Nanobody design against a Cytophagales phosphoribosylpyrophosphate synthetase

This site on phosphoribosylpyrophosphate synthetase from Cytophagales mixes hydrophobic side chains with charged groups and exposed backbone. The chemical problem is to cover the greasy surface without stranding polar groups away from water. All structures and binding outcomes here are computed predictions, not measurements.

Target, possibly one domain of the enzyme: MTMDTVLEIIKKLQDKGYHIDYNKSPNLKKLEKTPQLFKVDEIFRYEGLTDPEDETIVYAISSGINNQKGILVNGYGIYALPEVEEIINKLNAS

Starting nanobody: QVQLVESGGGSVQAGGSLRLSCAASGNTRSIKTMGWFRQGPGKEREGVASISLSIGATYYTDSVKGRFTISQDNAKNTIYLQMNSLKPEDTAMYFCAGVRLYLLTLPDEEDVDYWGRGTQVTVSS

Predicted structure:
């Protein structure tokens, strides 16, 4: 019953080729502007041990047109970044 | 509504050490990544180190790897930059930076939402 930390999850995804930081502004804007070009491959939800602000959701995202893969991270519940949630909603709708 | 206040700057001989602190106040819940930038004389401001607060991931520019260490306090309102083996090239105004996004790489200036006023670090040969 040992759970990976968020950092361990991110490192495992990077080892699988998910190297792009989709949280960075230029990359985040690509997801927002052309969501139909991307898909969510995996979702990991992690609860922090001591602080609700540590509750984190990690999205593994790939591009269907150039095989690029990357990671998008958000908080959960009241700590979620609304702009990131909006982008995920757009990816799911496309 | 976020204030970032740096401290710990000063003058030191090459090979010496300094520890910078940056305390965040106000609506600190909005800050997901914090870090340090620096601007040397006649140079553009560059990212030095960052920490993704809830994740604990740290990132460094190549020129400081192995010499500088970024860390955070338990409440995640204060970050530190331990600067060892300082060189004259490290002379710069050091700025604390706050970012609303969970960054998994060193921030660029355009990523930064909140800036501190800066603290001067001077390394003499």
């Amino acid at each position: 019953m040992t759970m990976d930390t968020v950092l361990e999850i991110i490192k495992k995804l990077q080892d699988k080729g998910y190297h792009i930081d989709y949280n960075k502004s230029p990359n985040l804007k690509k997801l927002e502007k052309t969501p139909q070009l991307f898909k969510v491959d995996e979702i990991f939800r992690y609860e922090g041990l001591t602080d609700p602000e540590d509750e984190t959701i990690v999205y593994a995202i790939s591009s269907g047109i150039n095989n690029q893969k990357g990671i998008l991270v958000n908080g959960y519940g009241i700590y979620a970044l609304p702009e990131v949630e909006e982008i995920i909603n757009k990816l799911n709708a496309s | 509504q976020v204030q970032l206040v740096e401290s710990g700057g000063g003058s030191v001989q090459a090979g010496g050490s300094l520890r910078l602190s940056c305390a965040a106040s106000g609506n600190t819940r909005s800050i997901k990544t914090m870090g340090w930038f620096r601007q040397g004389p006649g140079k553009e401001r560059e990212g030095v180190a960052s920490i993704s607060l809830s994740i604990g991931a740290t990132y460094y520019t190549d020129s400081v790897k192995g010499r500088f260490t970024i860390s955070q306090d338990n409440a995640k309102n204060t970050i530190y930059l331990q600067m060892n083996s300082l060189k004259p090239e490290d002379t710069a105004m050091y700025f604390c930076a706050g970012v609303r996004l969970y960054l998994l790489t060193l921030p660029d200036e355009e990523d930064v939402d909140y800036w501190g006023r800066g603290t001067q670090v001077t390394v003499s040969s």

Numbering is sequential along each chain. The nanobody's CDR3 loop makes most of the starting contacts, with support from CDR1, CDR2 and the framework. Each step mutates the template, meaning the best nanobody so far, and is judged against it. Only improvements carry forward.

Step 1, I55A with D111Y, is predicted to destabilize the complex severely. In the template, CDR2's I55 rests on target V6, L7 and I10, and CDR3's D111 forms a salt bridge with target K24. The variant cannot be placed reliably, but a shorter side chain and a lost charge are both plausible costs.

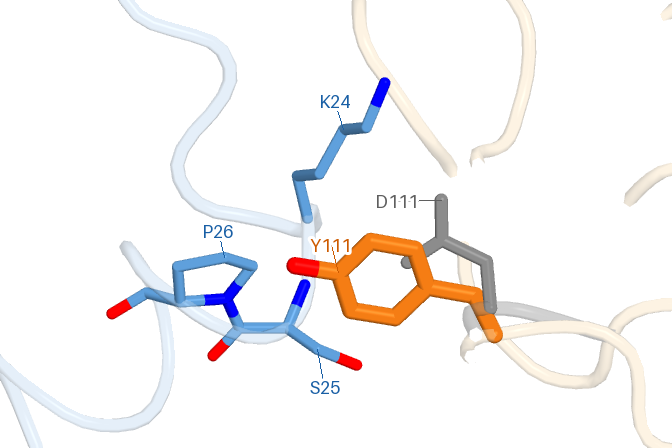
D111Y overlaid on the template's pose, with the old side chain gray, the new one orange, and target K24, S25 and P26 blue. Here and below, any dashes link polar atoms that lie close in one sampled model; the text counts only contacts that most of the models share.

Once step 2 makes L101V and T105R in CDR3, the predicted interaction is undermined. V101 settles against target L81, but R105 trades threonine's hydrogen bonds to target D21 for contacts with H19 and K24. Binder R100 and L106 also lose polar contacts, suggesting a wider disturbance of the loop.

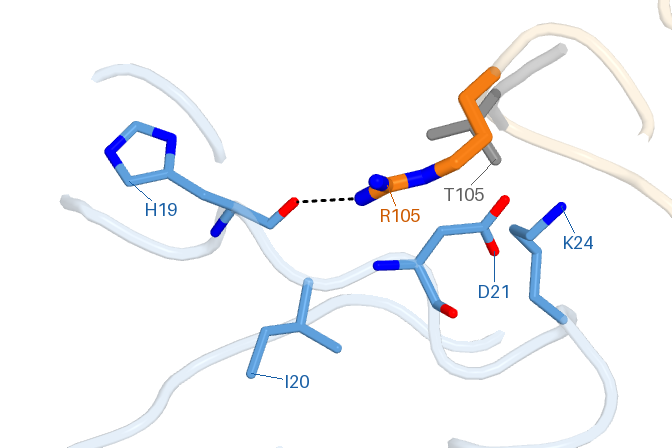
T105R beside target H19, D21 and K24.

For step 3, K32E in CDR1 with Y102P in CDR3, the direction of predicted binding is downward. K32 only grazes the target, whereas Y102 covers target V73, N74, G75 and L81. Proline reaches just N23 and V73 and loses the hydrogen bond to G75, making it the likelier cause.

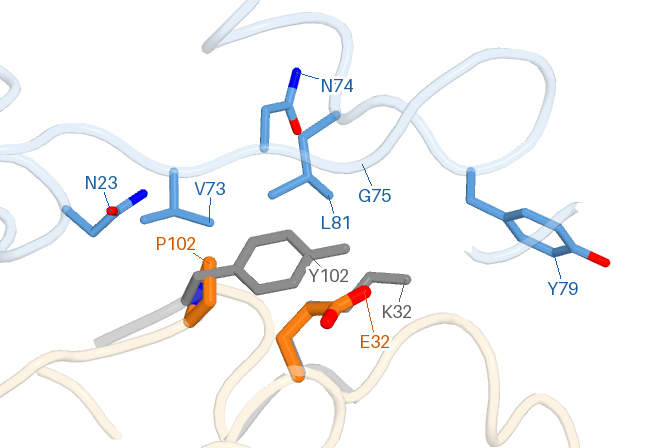
Y102P and K32E with target N23, V73, Y79 and L81.

The modelled outcome of step 4, Y102L with P107L, is a much less stable complex. No dependable pose emerges. Leucine lacks the flat ring and hydroxyl of Y102, while replacing P107, which only brushes target K24, may loosen CDR3.

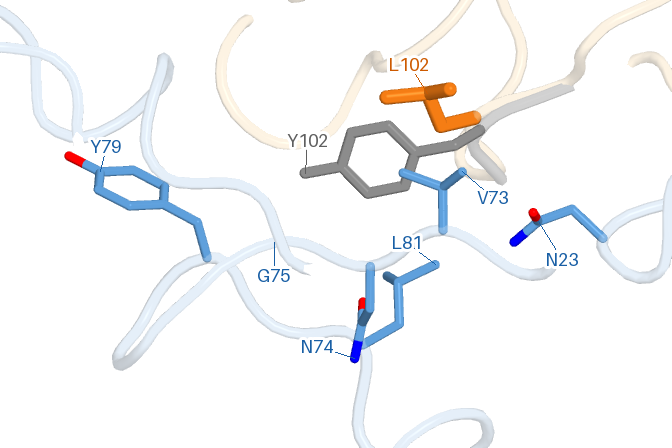
Y102L beside target V73, N74, G75 and L81.

With R100L and L104R in step 5, the predicted interaction is badly undermined. The template pairs R100 with target E83 and tucks L104 against target I10, I71 and V73. The variant has no clear placement, perhaps because it removes a paired charge and puts another among hydrophobic side chains.

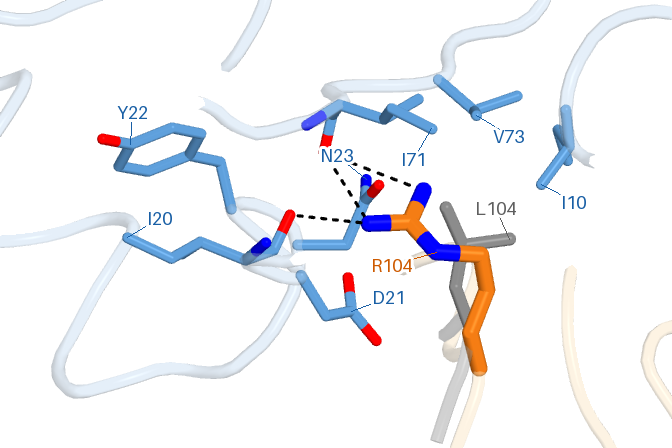
L104R with target I10, D21, I71 and V73.

Step 6, L101Y with L103I, moves predicted binding upward. Where L101 hardly reaches the surface, Y101 lies against target L28, L81 and V84, while I103 keeps leucine's contacts with target N23 and K24. Binder Y102 and D111 gain hydrogen bonds, and E110 meets target P26. The larger ring probably helps, though neither mutation is tested alone. Both enter the template.

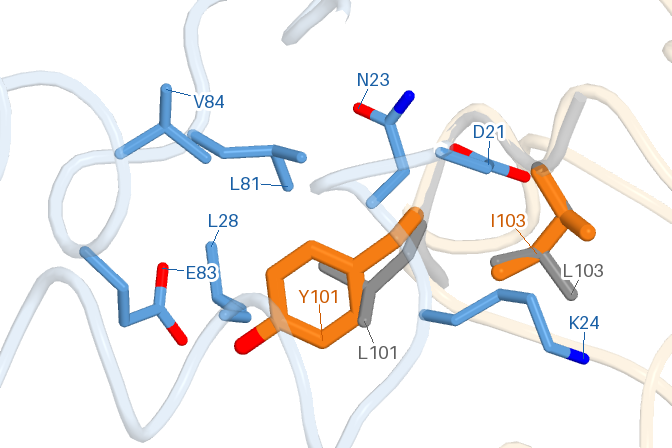
L101Y and L103I with target N23, K24, L28, L81 and V84.

Step 7, I55T with Y102P, is expected to destabilize the complex. T55 still touches the target helix, at V6 and I10 instead of V6 and L7. P102 again gives up most of the ring's packing and, having no amide hydrogen, cannot donate a backbone hydrogen bond; the one to target N23 disappears.

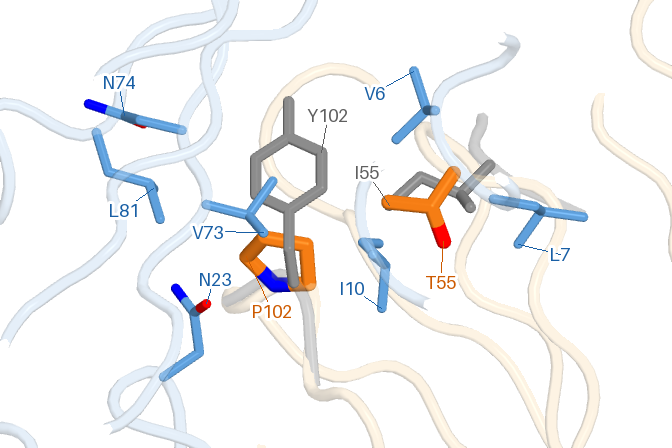
Y102P and I55T with target V6, I10, N23 and V73.

Once step 8 introduces S54N, I103F, P107R and E110Y, the computed interaction is greatly weakened. In CDR2, N54 gains hydrogen bonds to target E53 and T56, and in CDR3, F103 keeps the same partners. However, Y110 leaves target P26, and packing on target L7, V84 and V73 is lost elsewhere, which may outweigh the new bonds.

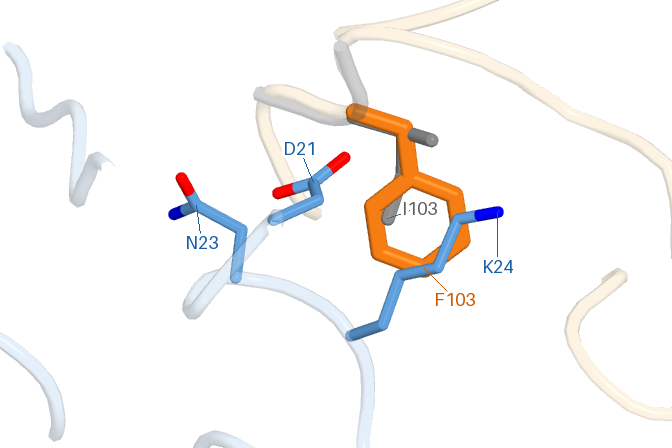
I103F beside target D21, N23 and K24.

Step 9, combining R29H, I55A, Y101R and L104P, sends predicted binding sharply downward. All four original residues lie against the target, including CDR1's R29 on target Y79. Without a trustworthy pose the cause is uncertain, but arginine seems ill suited to the hydrophobic patch under binder Y101, and proline may disrupt the backbone bond to target D21.

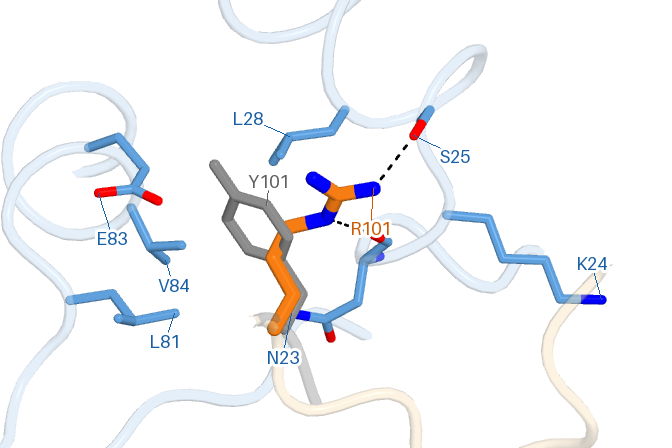
Y101R with target L28, L81, E83 and V84.

The predicted outcome of step 10, with I103D, L104W, T105K and D108Y, is strong destabilization. The variant finds no convincing position. Removing D108 forfeits its salt bridge to target K24, and tryptophan may crowd target I10 and I71, but the four effects cannot be separated.

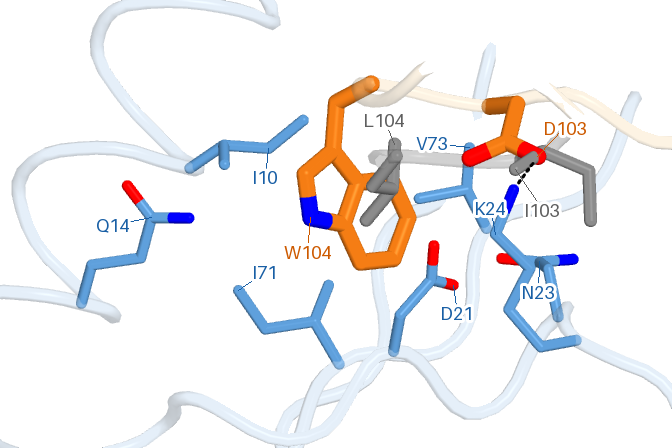
L104W and I103D with target I10, D21, K24 and I71.

After R29W, R100H, L104Y and T105D in step 11, the modelled interaction is severely undermined. The pose is again unresolved. Histidine is a doubtful replacement for the arginine paired with target E83, and both binder residues that hydrogen-bond to target D21 change at once.

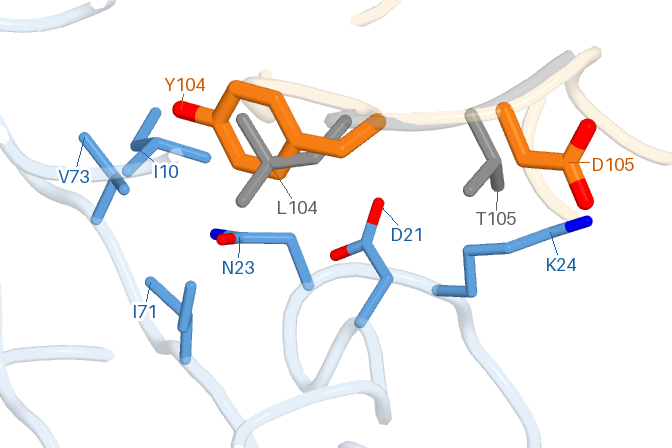
L104Y and T105D with target I10, D21, K24 and I71.

For step 12, with R29M, I55W, I103T and L104M, predicted binding falls steeply. M29, W55 and M104 retain their predecessors' contacts, but T103 lets go of target N23 and K24, and neighbouring binder Y102 loses two hydrogen bonds. A larger hydrophobic residue at 103 may help seat the loop.

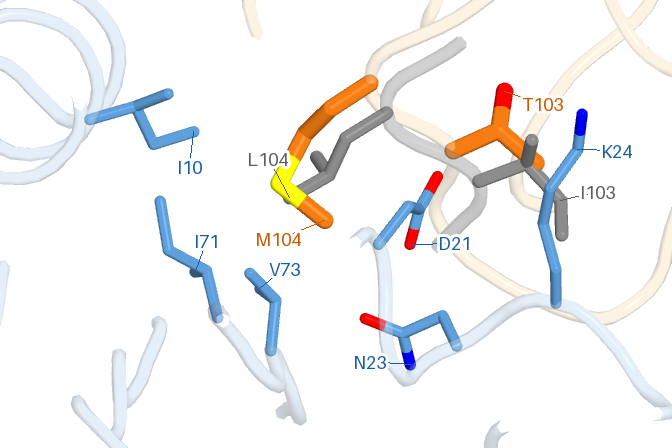
L104M and I103T with target D21, N23, K24 and I71.

Step 13, S54I with T105D, is predicted to stabilize the complex. I54 presses against target D54, which serine only skims. D105 exchanges a backbone bond to target D21 for a salt bridge with K24, while binder D111 loses its own bridge to that lysine. Either mutation could supply the gain, and both join the template.

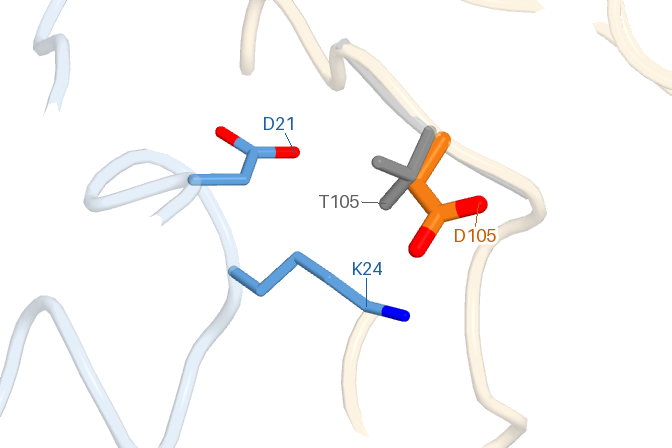
T105D beside target D21 and K24.

Once step 14 makes T28V and L104Y, the predicted interaction is much weaker. Position 28 in CDR1 has no lasting contact before or after. Y104 keeps leucine's packing and adds hydrogen bonds to the backbone of target I20 and I71, but binder D105 loses its salt bridge and Y102 its bond to target N23. Fitting the ring may strain its neighbours.

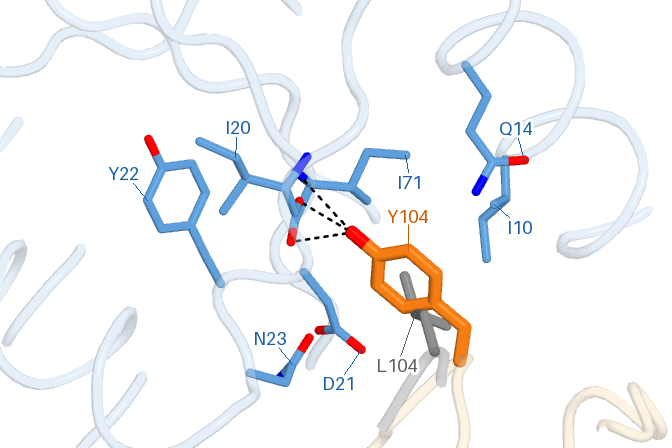
L104Y with target I10, I20, D21 and I71.

Step 15, R100L with L104Y, drives predicted binding far downward. There is no reliable structure to interpret, but leucine cannot keep the salt bridge to target E83, and Y104 again sits next to D105 in the binder.

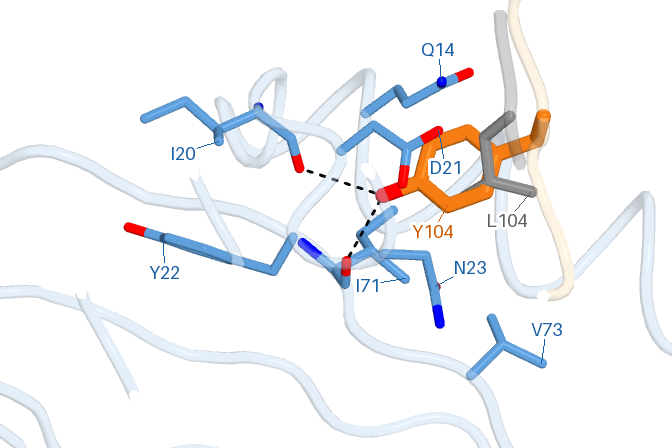
L104Y with target Q14, I20, I71 and V73.

The computed outcome of step 16, with Y101W, D105I, L106E and D111T, is a far less stable complex. The nanobody cannot be positioned with confidence. The mutations remove the groups through which Y101 hydrogen-bonds to target E83 and D105 pairs with target K24, and either loss could contribute.

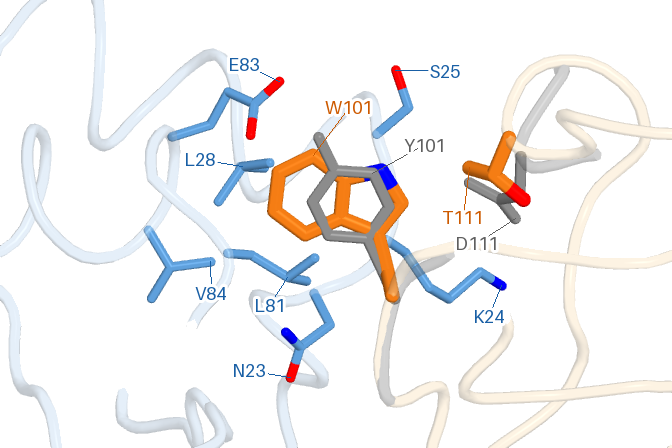
Y101W and D111T with target K24, S25, L81 and E83.

With T28V, G56M, L104Y and D105T in step 17, the predicted interaction is strengthened. Y104 retains leucine's packing and adds a hydrogen bond to the backbone of target I20, while T105 swaps the K24 salt bridge for hydrogen bonds to target D21. V28 makes no stable contact, and CDR2's M56 just brushes target L7. Only G56M and D105T distinguish this variant from step 14, and the contacts suggest that threonine's hold on D21 lets the loop accommodate tyrosine. All four enter the template.

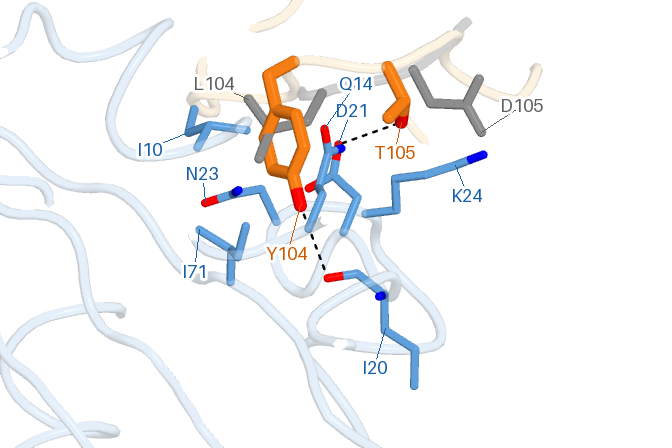
L104Y and D105T with target I20, D21, K24 and I71.

Step 18, Y102W with E110D, is predicted to destabilize the complex greatly. W102 keeps all of tyrosine's partners, while the shorter D110 no longer rests on target S25 and P26. That loss does not readily explain so large a drop.

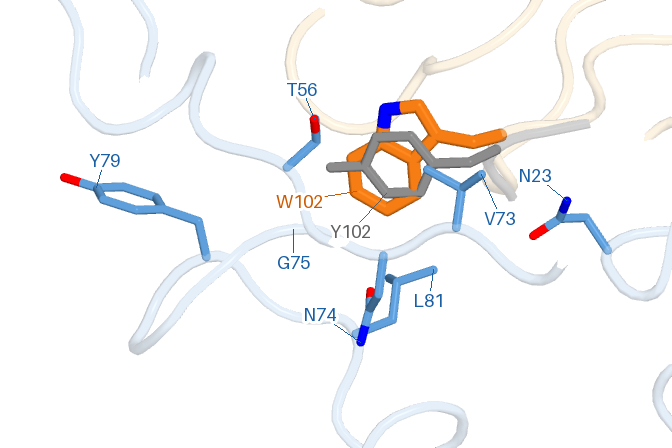
Y102W with target N23, V73, G75 and L81.

Once step 19 makes I103E and Y104N, the expected interaction is heavily undermined. No credible pose remains. Polar side chains probably cannot replace the packing of I103 on target N23 and K24, or of Y104 on target I10 and I71.

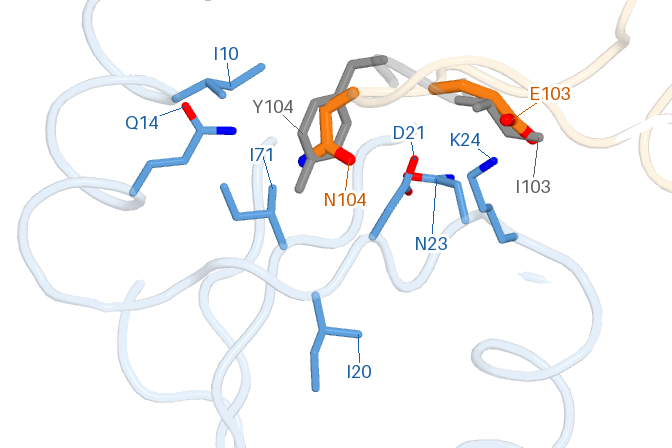
Y104N and I103E with target I10, N23, K24 and I71.

The best design comes from step 17 and carries T28V, S54I, G56M, L101Y, L103I and L104Y. Its interface is modelled with confidence, and it is predicted to bind far better than the starting nanobody.

Final nanobody: QVQLVESGGGSVQAGGSLRLSCAASGNVRSIKTMGWFRQGPGKEREGVASISLIIMATYYTDSVKGRFTISQDNAKNTIYLQMNSLKPEDTAMYFCAGVRYYIYTLPDEEDVDYWGRGTQVTVSS

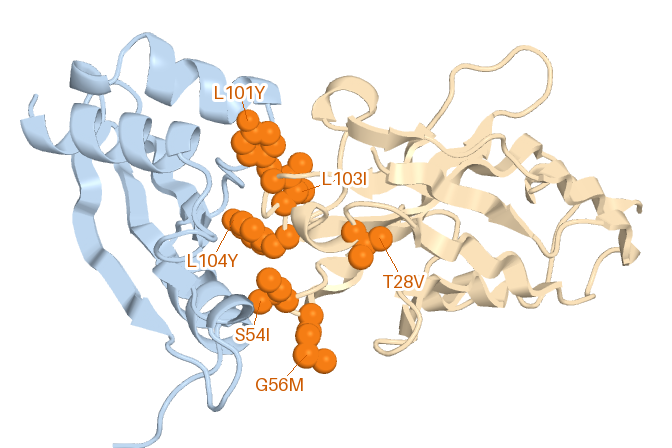
The final complex, with the target pale blue, the binder pale orange and side chains that differ from the start as orange spheres.

The predictions favor an interface carried by binder positions 100 to 105. Arginine at 100 pairs with target E83, tyrosine at 101 covers target L28, L81 and V84, and tyrosine at 102 lies along target V73 to G75. Position 103 suits an aliphatic residue. Position 104 takes leucine or tyrosine against target I10 and I71, with tyrosine favored only alongside binder T105 and M56. Backbone hydrogen bonds to target D21, N23 and K24 secure the loop. Around it, the favored design has isoleucines at 54 and 55 and acidic residues at 108, 110 and 111, the latter facing target K24 to P26.

The models disfavor variants that shrink binder I55, replace R100 or Y102, make 103 polar, put charge at 101 or 104, or combine Y104 with D105. Because every step changes several residues, these preferences are inferred from combinations, and a side chain is best judged together with its neighbours.